Q: The target is a DUF2087 domain-containing protein from an unclassified Butyrivibrio.

Target sequence: MYSLHPEIFNTKILDIIQEESDESALQKKRDNQYRQKVLDAFFEYGRLKSIPTQKKKERIILEEIAKAFEMGRIYPEREVNLIIADFHDDFCTLRRDLIGERIMARDASGYWLIPPVQK

Starting antibody Fv, each chain numbered sequentially: VH: QVQLQQSGAEVKKPGESLKISCKGSGYNFTYSYIGWVRQMPGKGLEWMGIIHVAESETRYSPSFQGQVTISADKSISTAYMQWSSLKASDTAMYYCARADRLGGGPDRLSGLILLPIWGQGTMVTVSS VL: DIQMTQSPSTLSASVGDRVTITCRASQSIGNWLAWYQQKPGKAPKLLIYQATRLGSGVPSRFSGSESGTEFTLTISSLQPDDFATYYCQQFKPLPLTFGQGTKLEIK

The two are predicted to dock like this:
């Protein structure tokens, strides 16, 4: 009664991993499509037309703006304002929301990107 | 509404100085870019230069470097182009445009600068 | 500096025609190309940006395409309002540069 052969057990584990990987890839594709729909709706000529009222949509916009910053660099507030102003006139709100969403951090030395949590 | 209103037509003689204006409204002029484009009579469009207002940073097309001065006064939301000594070959239509920088980042005057919104133009005629 | 070569210089066409205007960059500019329409005595109007994206309020009969360094503006069914001069412009690096223009005339 050898209920699990190593090869059969490994095949079953790989099948389960592959199914979860396929479903994860499909969900990632749906998330990317939604993200692109939000970006298309709120940006024109590379500028933000309006700040979304829904937090899920605003987070997408803030993540897009965050791409203009370099990881590992500390920015003075004036430079943060100039970078965000290329996207929208209300850079104060967007700067505050980048901090509140924990996309950026600040202290007395300036502002910086928070590294994304690895999965 | 974003609008750019340019100063009126000018008739000048060679050797005279001139300063034309471009007033922006309906947006945050201080944190914006103003580009300038020349169109000689019957000819195409030529980019002359750009200013980032907040930093008072300018870049000129090589063809216009040293020929004109681009400036801005953010307190009255106005950009300027000026000549110290006009030539007959300066006869042209001059447009200002609010430039939008795509892609973001710290290299603001390196490129990716679109001109989506234009003023009505200022006709400058220089003749004896 | 990047040179933009536009063709044809003049194009005669009738209302309802499909017309194509071509612009070639002297070196790679990615998709950082715009198309403008200009009518006599008026400022240029942005039609297309990033080679294929319609500007605000631009009719869907206008479209853009790219292949390498060659770019096209297409009007699928020419309307009376479309008789104008058309310019391409690269906006990847400074100096910004325009094509020499294409005058679209009624046949």
């Amino acid at each position: 009664m050898y209920s699990l052969h190593p090869e059969i057990f490994n095949t079953k584990i790989l099948d389960i991993i592959q199914e979860e990987s396929d479903e994860s890839a499909l969900q990632k594709k749906r998330d990317n499509q939604y993200r692109q729909k939000v970006l298309d709706a709120f940006f024109e000529y590379g500028r933000l037309k309006s700040i979304p009222t829904q937090k899920k949509k605003e987070r997408i916009i803030l993540e897009e703006i965050a791409k203009a910053f370099e990881m590992g660099r500390i920015y003075p507030e004036r430079e943060v304002n100039l970078i965000i102003a290329d996207f929208h006139d209300d850079f104060c709100t967007l700067r505050r929301d980048l901090i509140g969403e924990r996309i950026m951090a600040r202290d007395a030395s300036g502002y910086w990107l928070i590294p994304p949590v690895q999965k | 509404q974003v609008q750019l209103q340019q100063s009126g037509a000018e008739v000048k003689k060679p050797g005279e100085s001139l300063k034309i204006s471009c007033k922006g409204s309906g947006y945050n002029f201080t944190y914006s870019y103003i580009g300038w484009v020349r169109q000689m009579p019957g000819k195409g469009l030529e980019w002359m230069g750009i200013i980032h207002v907040a930093e008072s940073e300018t870049r000129y097309s090589p063809s216009f470097q040293g020929q004109v001065t681009i400036s801005a006064d953010k307190s009255i939301s106005t950009a300027y182009m000026q000549w110290s000594s006009l030539k007959a070959s300066d006869t042209a239509m001059y447009y200002c445009a609010r430039a939008d920088r795509l892609g973001g980042g710290p290299d603001r005057l390196s490129g990716l600068i679109l001109l989506p919104i234009w003023g009505q133009g200022t006709m400058v005629t220089v003749s004896s | 500096d990047i040179q933009m070569t536009q063709s044809p210089s003049t194009l005669s066409a009738s209302v309802g025609d499909r017309v194509t205007i071509t612009c070639r960059a002297s070196q790679s500019i990615g998709n950082w190309l715009a198309w403008y329409q200009q009518k006599p005595g008026k400022a240029p109007k942005l039609l297309i940006y990033q080679a294929t994206r319609l500007g605000s309020g631009v009719p869907s009969r206008f479209s853009g395409s790219e292949s390498g360094t060659e770019f096209t503006l297409t009007i699928s069914s020419l309307q009376p309002d479309d008789f104008a001069t058309y310019y391409c412009q690269q906006f990847k690096p400074l100096p910004l540069t325009f094509g020499q223009g294409t005058k679209l005339e009624i046949k």

A: All structures and outcomes here are computed predictions, untested by experiment.

Q: Is heavy G104R predicted to be favourable for binding?

A: Yes, the model favours it. Gly104, in CDR-H3, only grazes target Ala68, Asp86 and Phe87. Arginine packs against Phe87 and hydrogen-bonds to the target's Gly46 backbone, so its reach probably supplies a new anchor. This mutant becomes the current lead.

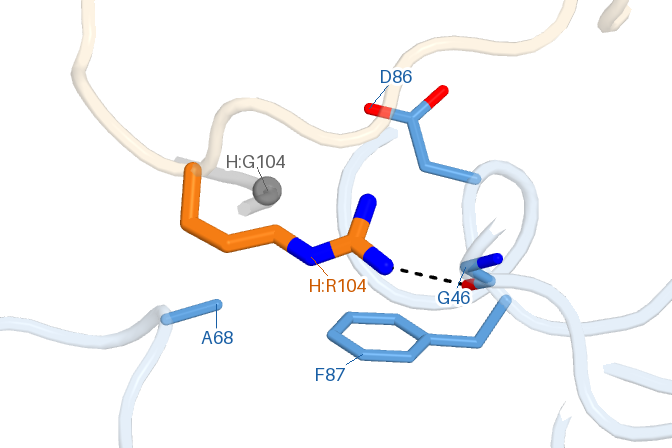
Heavy G104R near target Gly46, Ala68, Asp86 and Phe87, with the old side chain gray, the new one orange and target residues blue. In every panel, a dashed line is a polar contact in that particular model; the text follows the consensus of the predictions, so the two can differ.

Q: In the model, does heavy Y31I with heavy R104W tighten or loosen the complex?

A: It loosens the modelled complex greatly. Tyr31, in CDR-H1, lies against target Asn81, Leu82, Ala85 and Phe91; isoleucine keeps only the last two. Trp104 gives up Gly46 and Phe87 for target Lys67 and Ala68. Either swap could be responsible, and neither is kept.

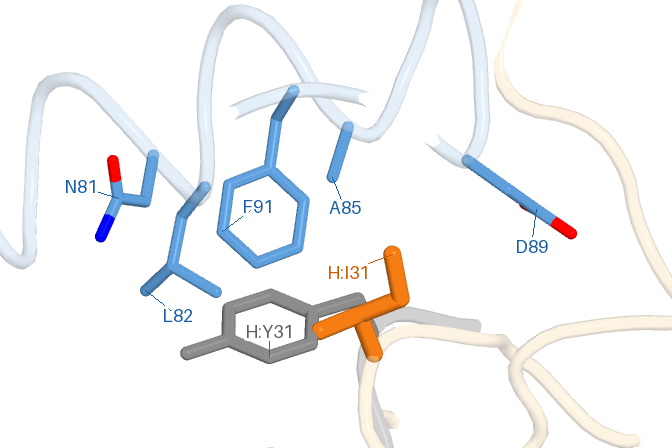
Heavy Y31I beside target Leu82, Ala85 and Phe91.

Q: Tell me if heavy Y31N with light S56R compromises predicted binding.

A: Yes, predicted binding suffers. Small, polar Asn31 retains only target Ala85. In CDR-L2, Arg56 trades a backbone hydrogen bond to target Glu44 for a salt bridge. The lost hydrophobic packing may outweigh that gain, though the swaps aren't separated. Both are dropped.

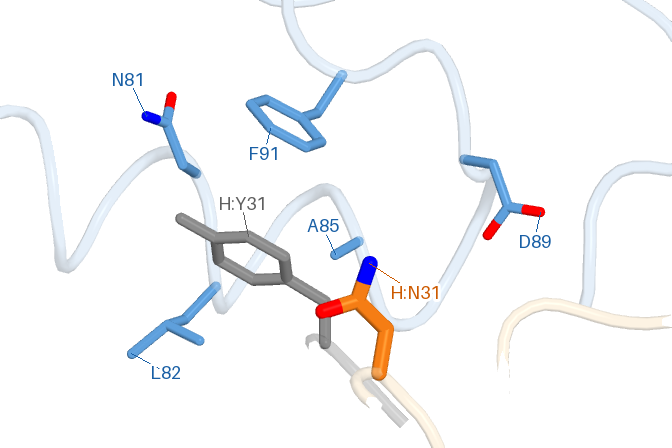
Heavy Y31N beside target Leu82, Ala85 and Phe91.

Q: Can I make heavy R104P without expecting to lose binding?

A: No, binding is predicted to drop. Proline rests on target Ala68 but loses Phe87 and cannot donate the hydrogen bond to Gly46. It may also constrain the loop. Arg104 stays.

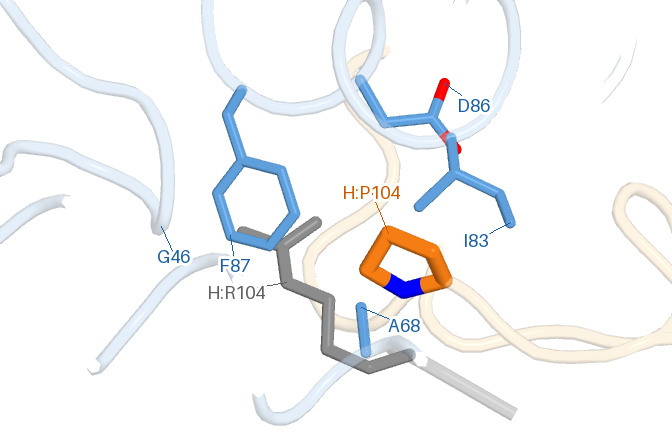
Heavy R104P near target Gly46, Ala68 and Phe87.

Q: Is heavy A54V with heavy L102M a favourable change in the model?

A: Yes, it is predicted to be favourable. In CDR-H2, Ala54's backbone hydrogen bond to target Arg78 gives way to valine's faint contact with Arg78 and Leu82. In CDR-H3, Met102 keeps leucine's packing on target Tyr45 but not Gly46. These contacts don't explain the gain, and neither swap can be credited alone. Both join the current lead.

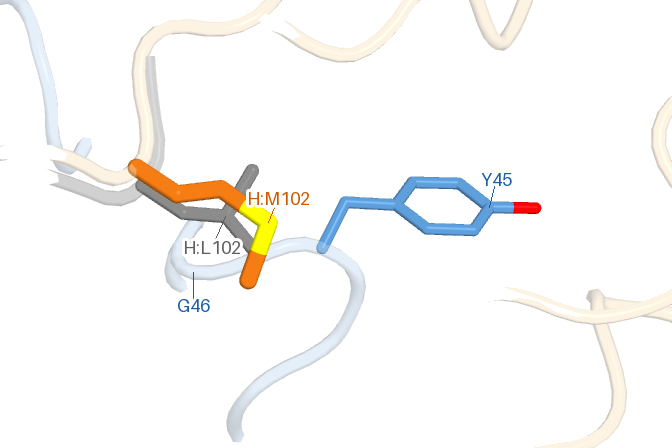
Heavy L102M beside target Tyr45 and Gly46.

Q: Does heavy Y33M with heavy R101L tighten or loosen the modelled complex?

A: The predicted complex is much looser. Tyr33 in CDR-H1 hydrogen-bonds to target Asp86, and Arg101 in CDR-H3 forms a salt bridge with it. Met33 makes no stable contact, while Leu101 merely packs there. Stripping both polar partners from a carboxylate is probably costly. The current lead stands.

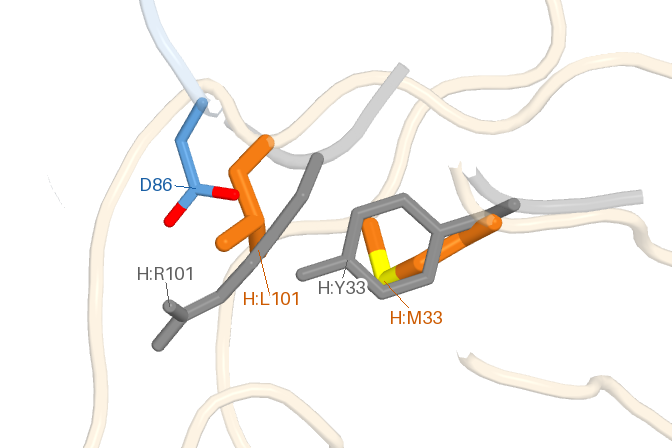
Heavy Y33M and R101L around target Asp86.

Q: Tell me whether heavy Y31R is expected to compromise binding.

A: Yes, predicted binding is badly compromised. Arginine still touches target Ala85 and Phe91 but loses Leu82, and heavy Arg108's salt bridge to target Glu79 also disappears. A flexible, charged side chain seems a poor substitute for a ring on this hydrophobic patch. Tyr31 stays.

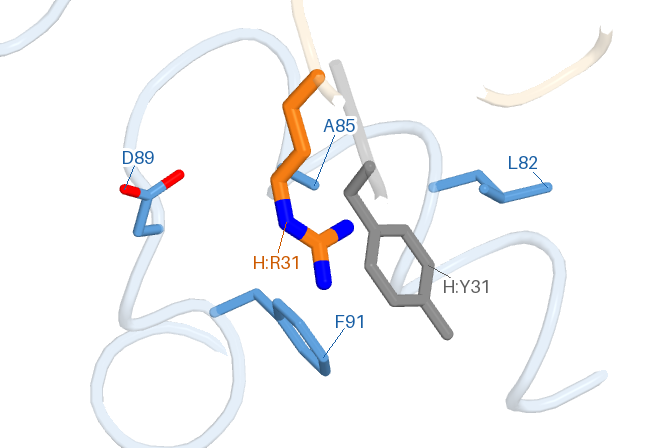
Heavy Y31R beside target Leu82, Ala85 and Phe91.

Q: Can I use heavy L114F without a predicted loss of binding?

A: Yes, binding is expected to hold about steady. At this CDR-H3 position, leucine and phenylalanine both pack against target Tyr45, so either large hydrophobic group appears adequate. With no clear gain, the current lead keeps leucine.

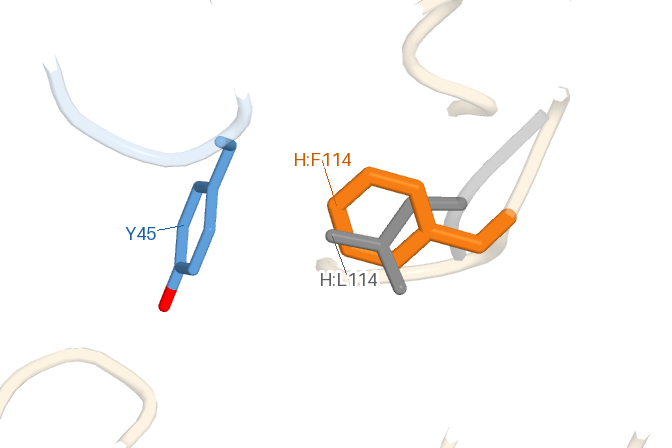
Heavy L114F beside target Tyr45.

Q: Does the model count heavy R101E as favourable?

A: No, it is predicted to be strongly unfavourable. Glutamate still lies against target Asp86, but the salt bridge becomes a meeting of negative charges, which probably repel. Heavy Arg108 also loses target Glu79 and Leu82. Arg101 stays.

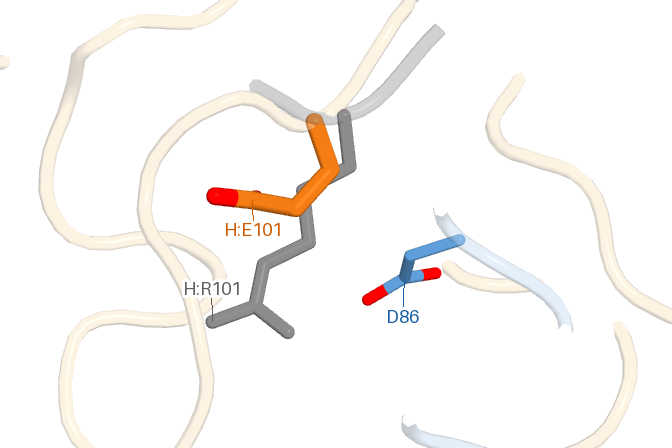
Heavy R101E beside target Asp86.

Q: Does light S56A tighten or loosen the computed complex?

A: Neither; the modelled complex is about as tight as before. Alanine keeps the backbone hydrogen bond to target Tyr45 and loses the one to Glu44, while light Arg53 gains a salt bridge to target Asp40. The serine hydroxyl looks dispensable, but the swap isn't carried forward.

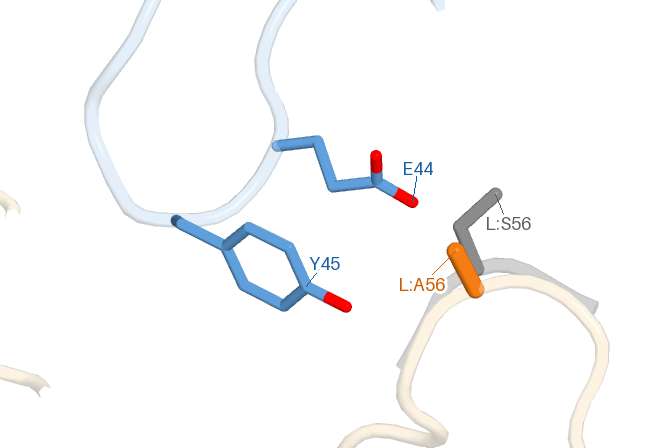
Light S56A beside target Glu44 and Tyr45.

Q: Tell me if heavy L114A compromises binding in the model.

A: Yes, predicted binding falls sharply. Alanine loses leucine's steady contact with target Tyr45. Heavy Ile113 and light Ser56 now touch that tyrosine, apparently without compensating. Since phenylalanine is tolerated, position 114 seems to need hydrophobic bulk. Leu114 stays.

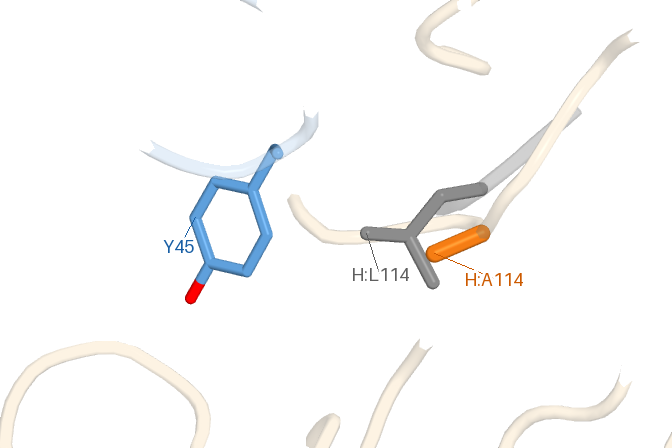
Heavy L114A beside target Tyr45.

Q: Can I combine heavy Y27L and light Y49F and expect to keep binding?

A: No, the prediction is weaker binding. Heavy position 27, in CDR-H1, only brushes target Asp89 either way. At light framework position 49, phenylalanine still packs on target Tyr45 but lacks the hydroxyl that bonds to its backbone. That is the likelier cause, though it isn't isolated. Neither swap is kept.

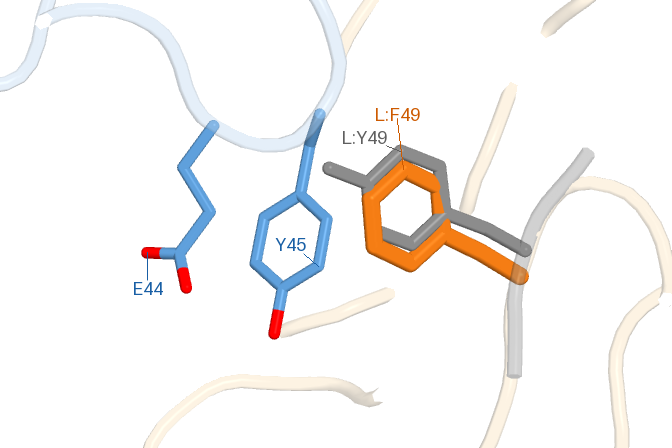
Light Y49F beside target Glu44 and Tyr45.

Q: Is heavy R104W on its own predicted to be favourable?

A: No, it comes out unfavourable. Tryptophan keeps arginine's packing on target Ala68 and Phe87 and adds Lys67, but loses the hydrogen bond to Gly46. Glycine and proline lack that bond too, suggesting it matters more than extra bulk. Arg104 stays.

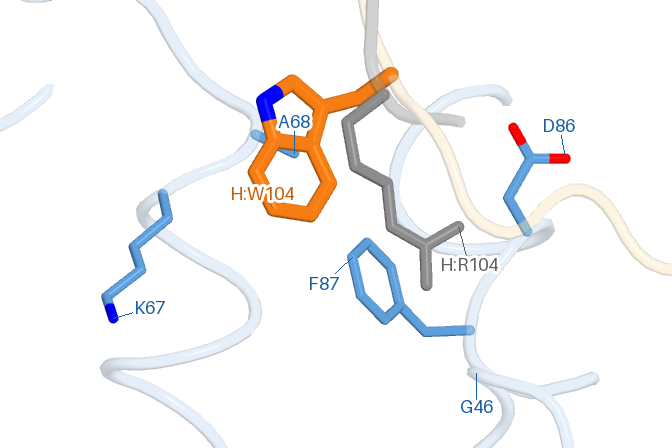
Heavy R104W near target Gly46, Lys67, Ala68 and Phe87.

Q: In the model, does heavy L114G with light Y49Q tighten or loosen the complex?

A: It loosens the predicted complex drastically, and the antibody can't be placed reliably, so the new contacts are unknown. Both original residues pack against target Tyr45, and removing them together plausibly dismantles its pocket. The current lead is unchanged.

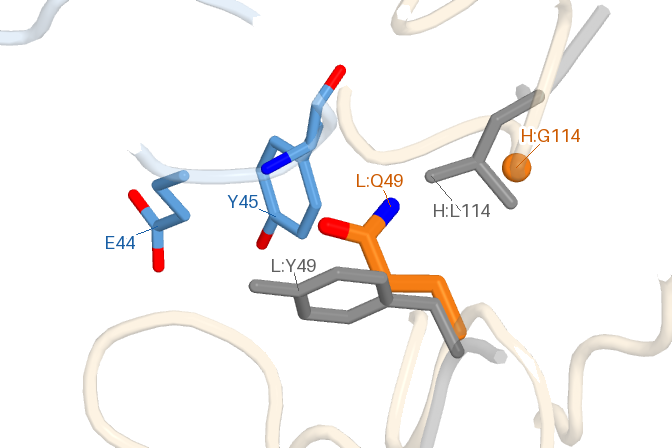
Heavy L114G and light Y49Q near target Glu44 and Tyr45, with the mutant overlaid on the earlier design's pose.

Q: Tell me whether heavy D100N compromises predicted binding.

A: It doesn't; it strengthens binding in the model. Asp100, in CDR-H3, packs on target Arg47 without forming a salt bridge. Asparagine keeps that contact and adds a hydrogen bond to the target's Tyr45 backbone. Its amide can donate where a carboxylate cannot, which probably explains the gain. This mutant becomes the current lead.

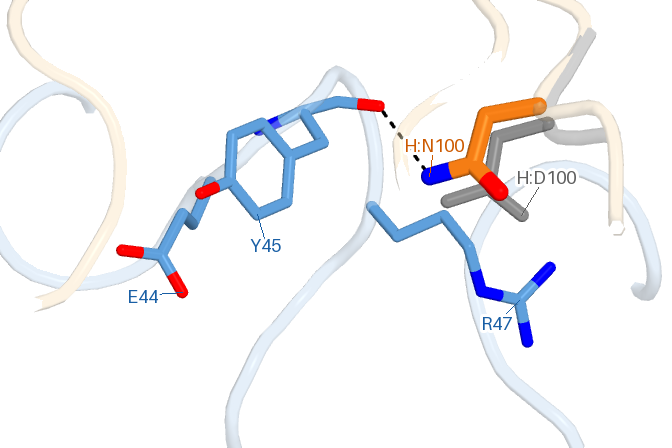
Heavy D100N near target Tyr45 and Arg47.

Q: Can I make heavy Y31F without expecting weaker binding?

A: Yes, predicted binding stays about level. Phenylalanine covers target Leu82, Ala85 and Phe91 just as tyrosine does, suggesting that the ring matters and the hydroxyl adds little. The current lead keeps Tyr31.

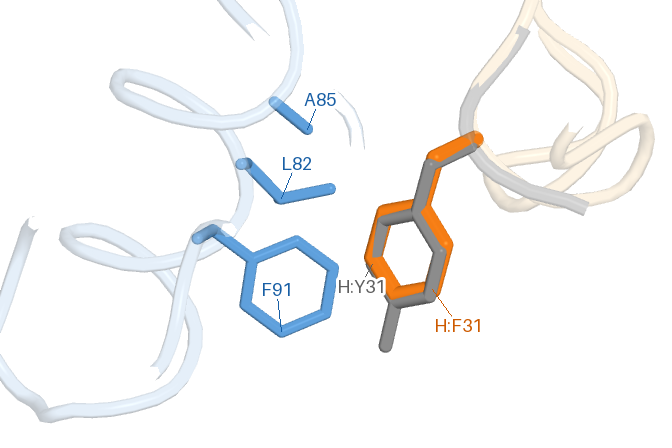
Heavy Y31F beside target Leu82, Ala85 and Phe91.

Q: Which design is best overall?

A: The one carrying heavy A54V, D100N, L102M and G104R. It is predicted to bind far better than the start, with a confidently modelled interface.

Its sequence is: VH: QVQLQQSGAEVKKPGESLKISCKGSGYNFTYSYIGWVRQMPGKGLEWMGIIHVVESETRYSPSFQGQVTISADKSISTAYMQWSSLKASDTAMYYCARANRMGRGPDRLSGLILLPIWGQGTMVTVSS VL: DIQMTQSPSTLSASVGDRVTITCRASQSIGNWLAWYQQKPGKAPKLLIYQATRLGSGVPSRFSGSESGTEFTLTISSLQPDDFATYYCQQFKPLPLTFGQGTKLEIK

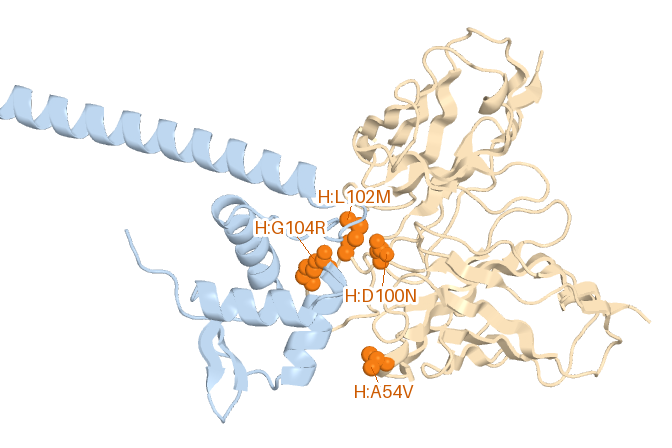
The whole final complex, with the target pale blue, the binder pale orange and side chains that differ from the start as orange spheres.

Q: What does this target want from a binder?

A: The predictions favour enclosing the target's Tyr45, which sits in a loop. That takes a large hydrophobic residue at heavy 114, alongside heavy Met102 and Pro116 and light Leu46 and Tyr49. They also favour hydrogen bonds to that loop's backbone, from asparagine at heavy 100, arginine at heavy 104 and probably tyrosine at light 49.

On the target's helical surface, the model prefers an aromatic ring at heavy 31 over Leu82, Ala85 and Phe91, and a positive charge at heavy 101 against Asp86, accompanied by heavy Tyr33. Salt bridges from heavy Glu55 to target Arg78 and heavy Arg108 to target Glu79 are also modelled, though neither residue is varied.

The predictions argue against shrinking heavy 114, putting an acid opposite Asp86, giving up the ring at heavy 31, or trading a hydrogen bond to the target's backbone for bulk alone.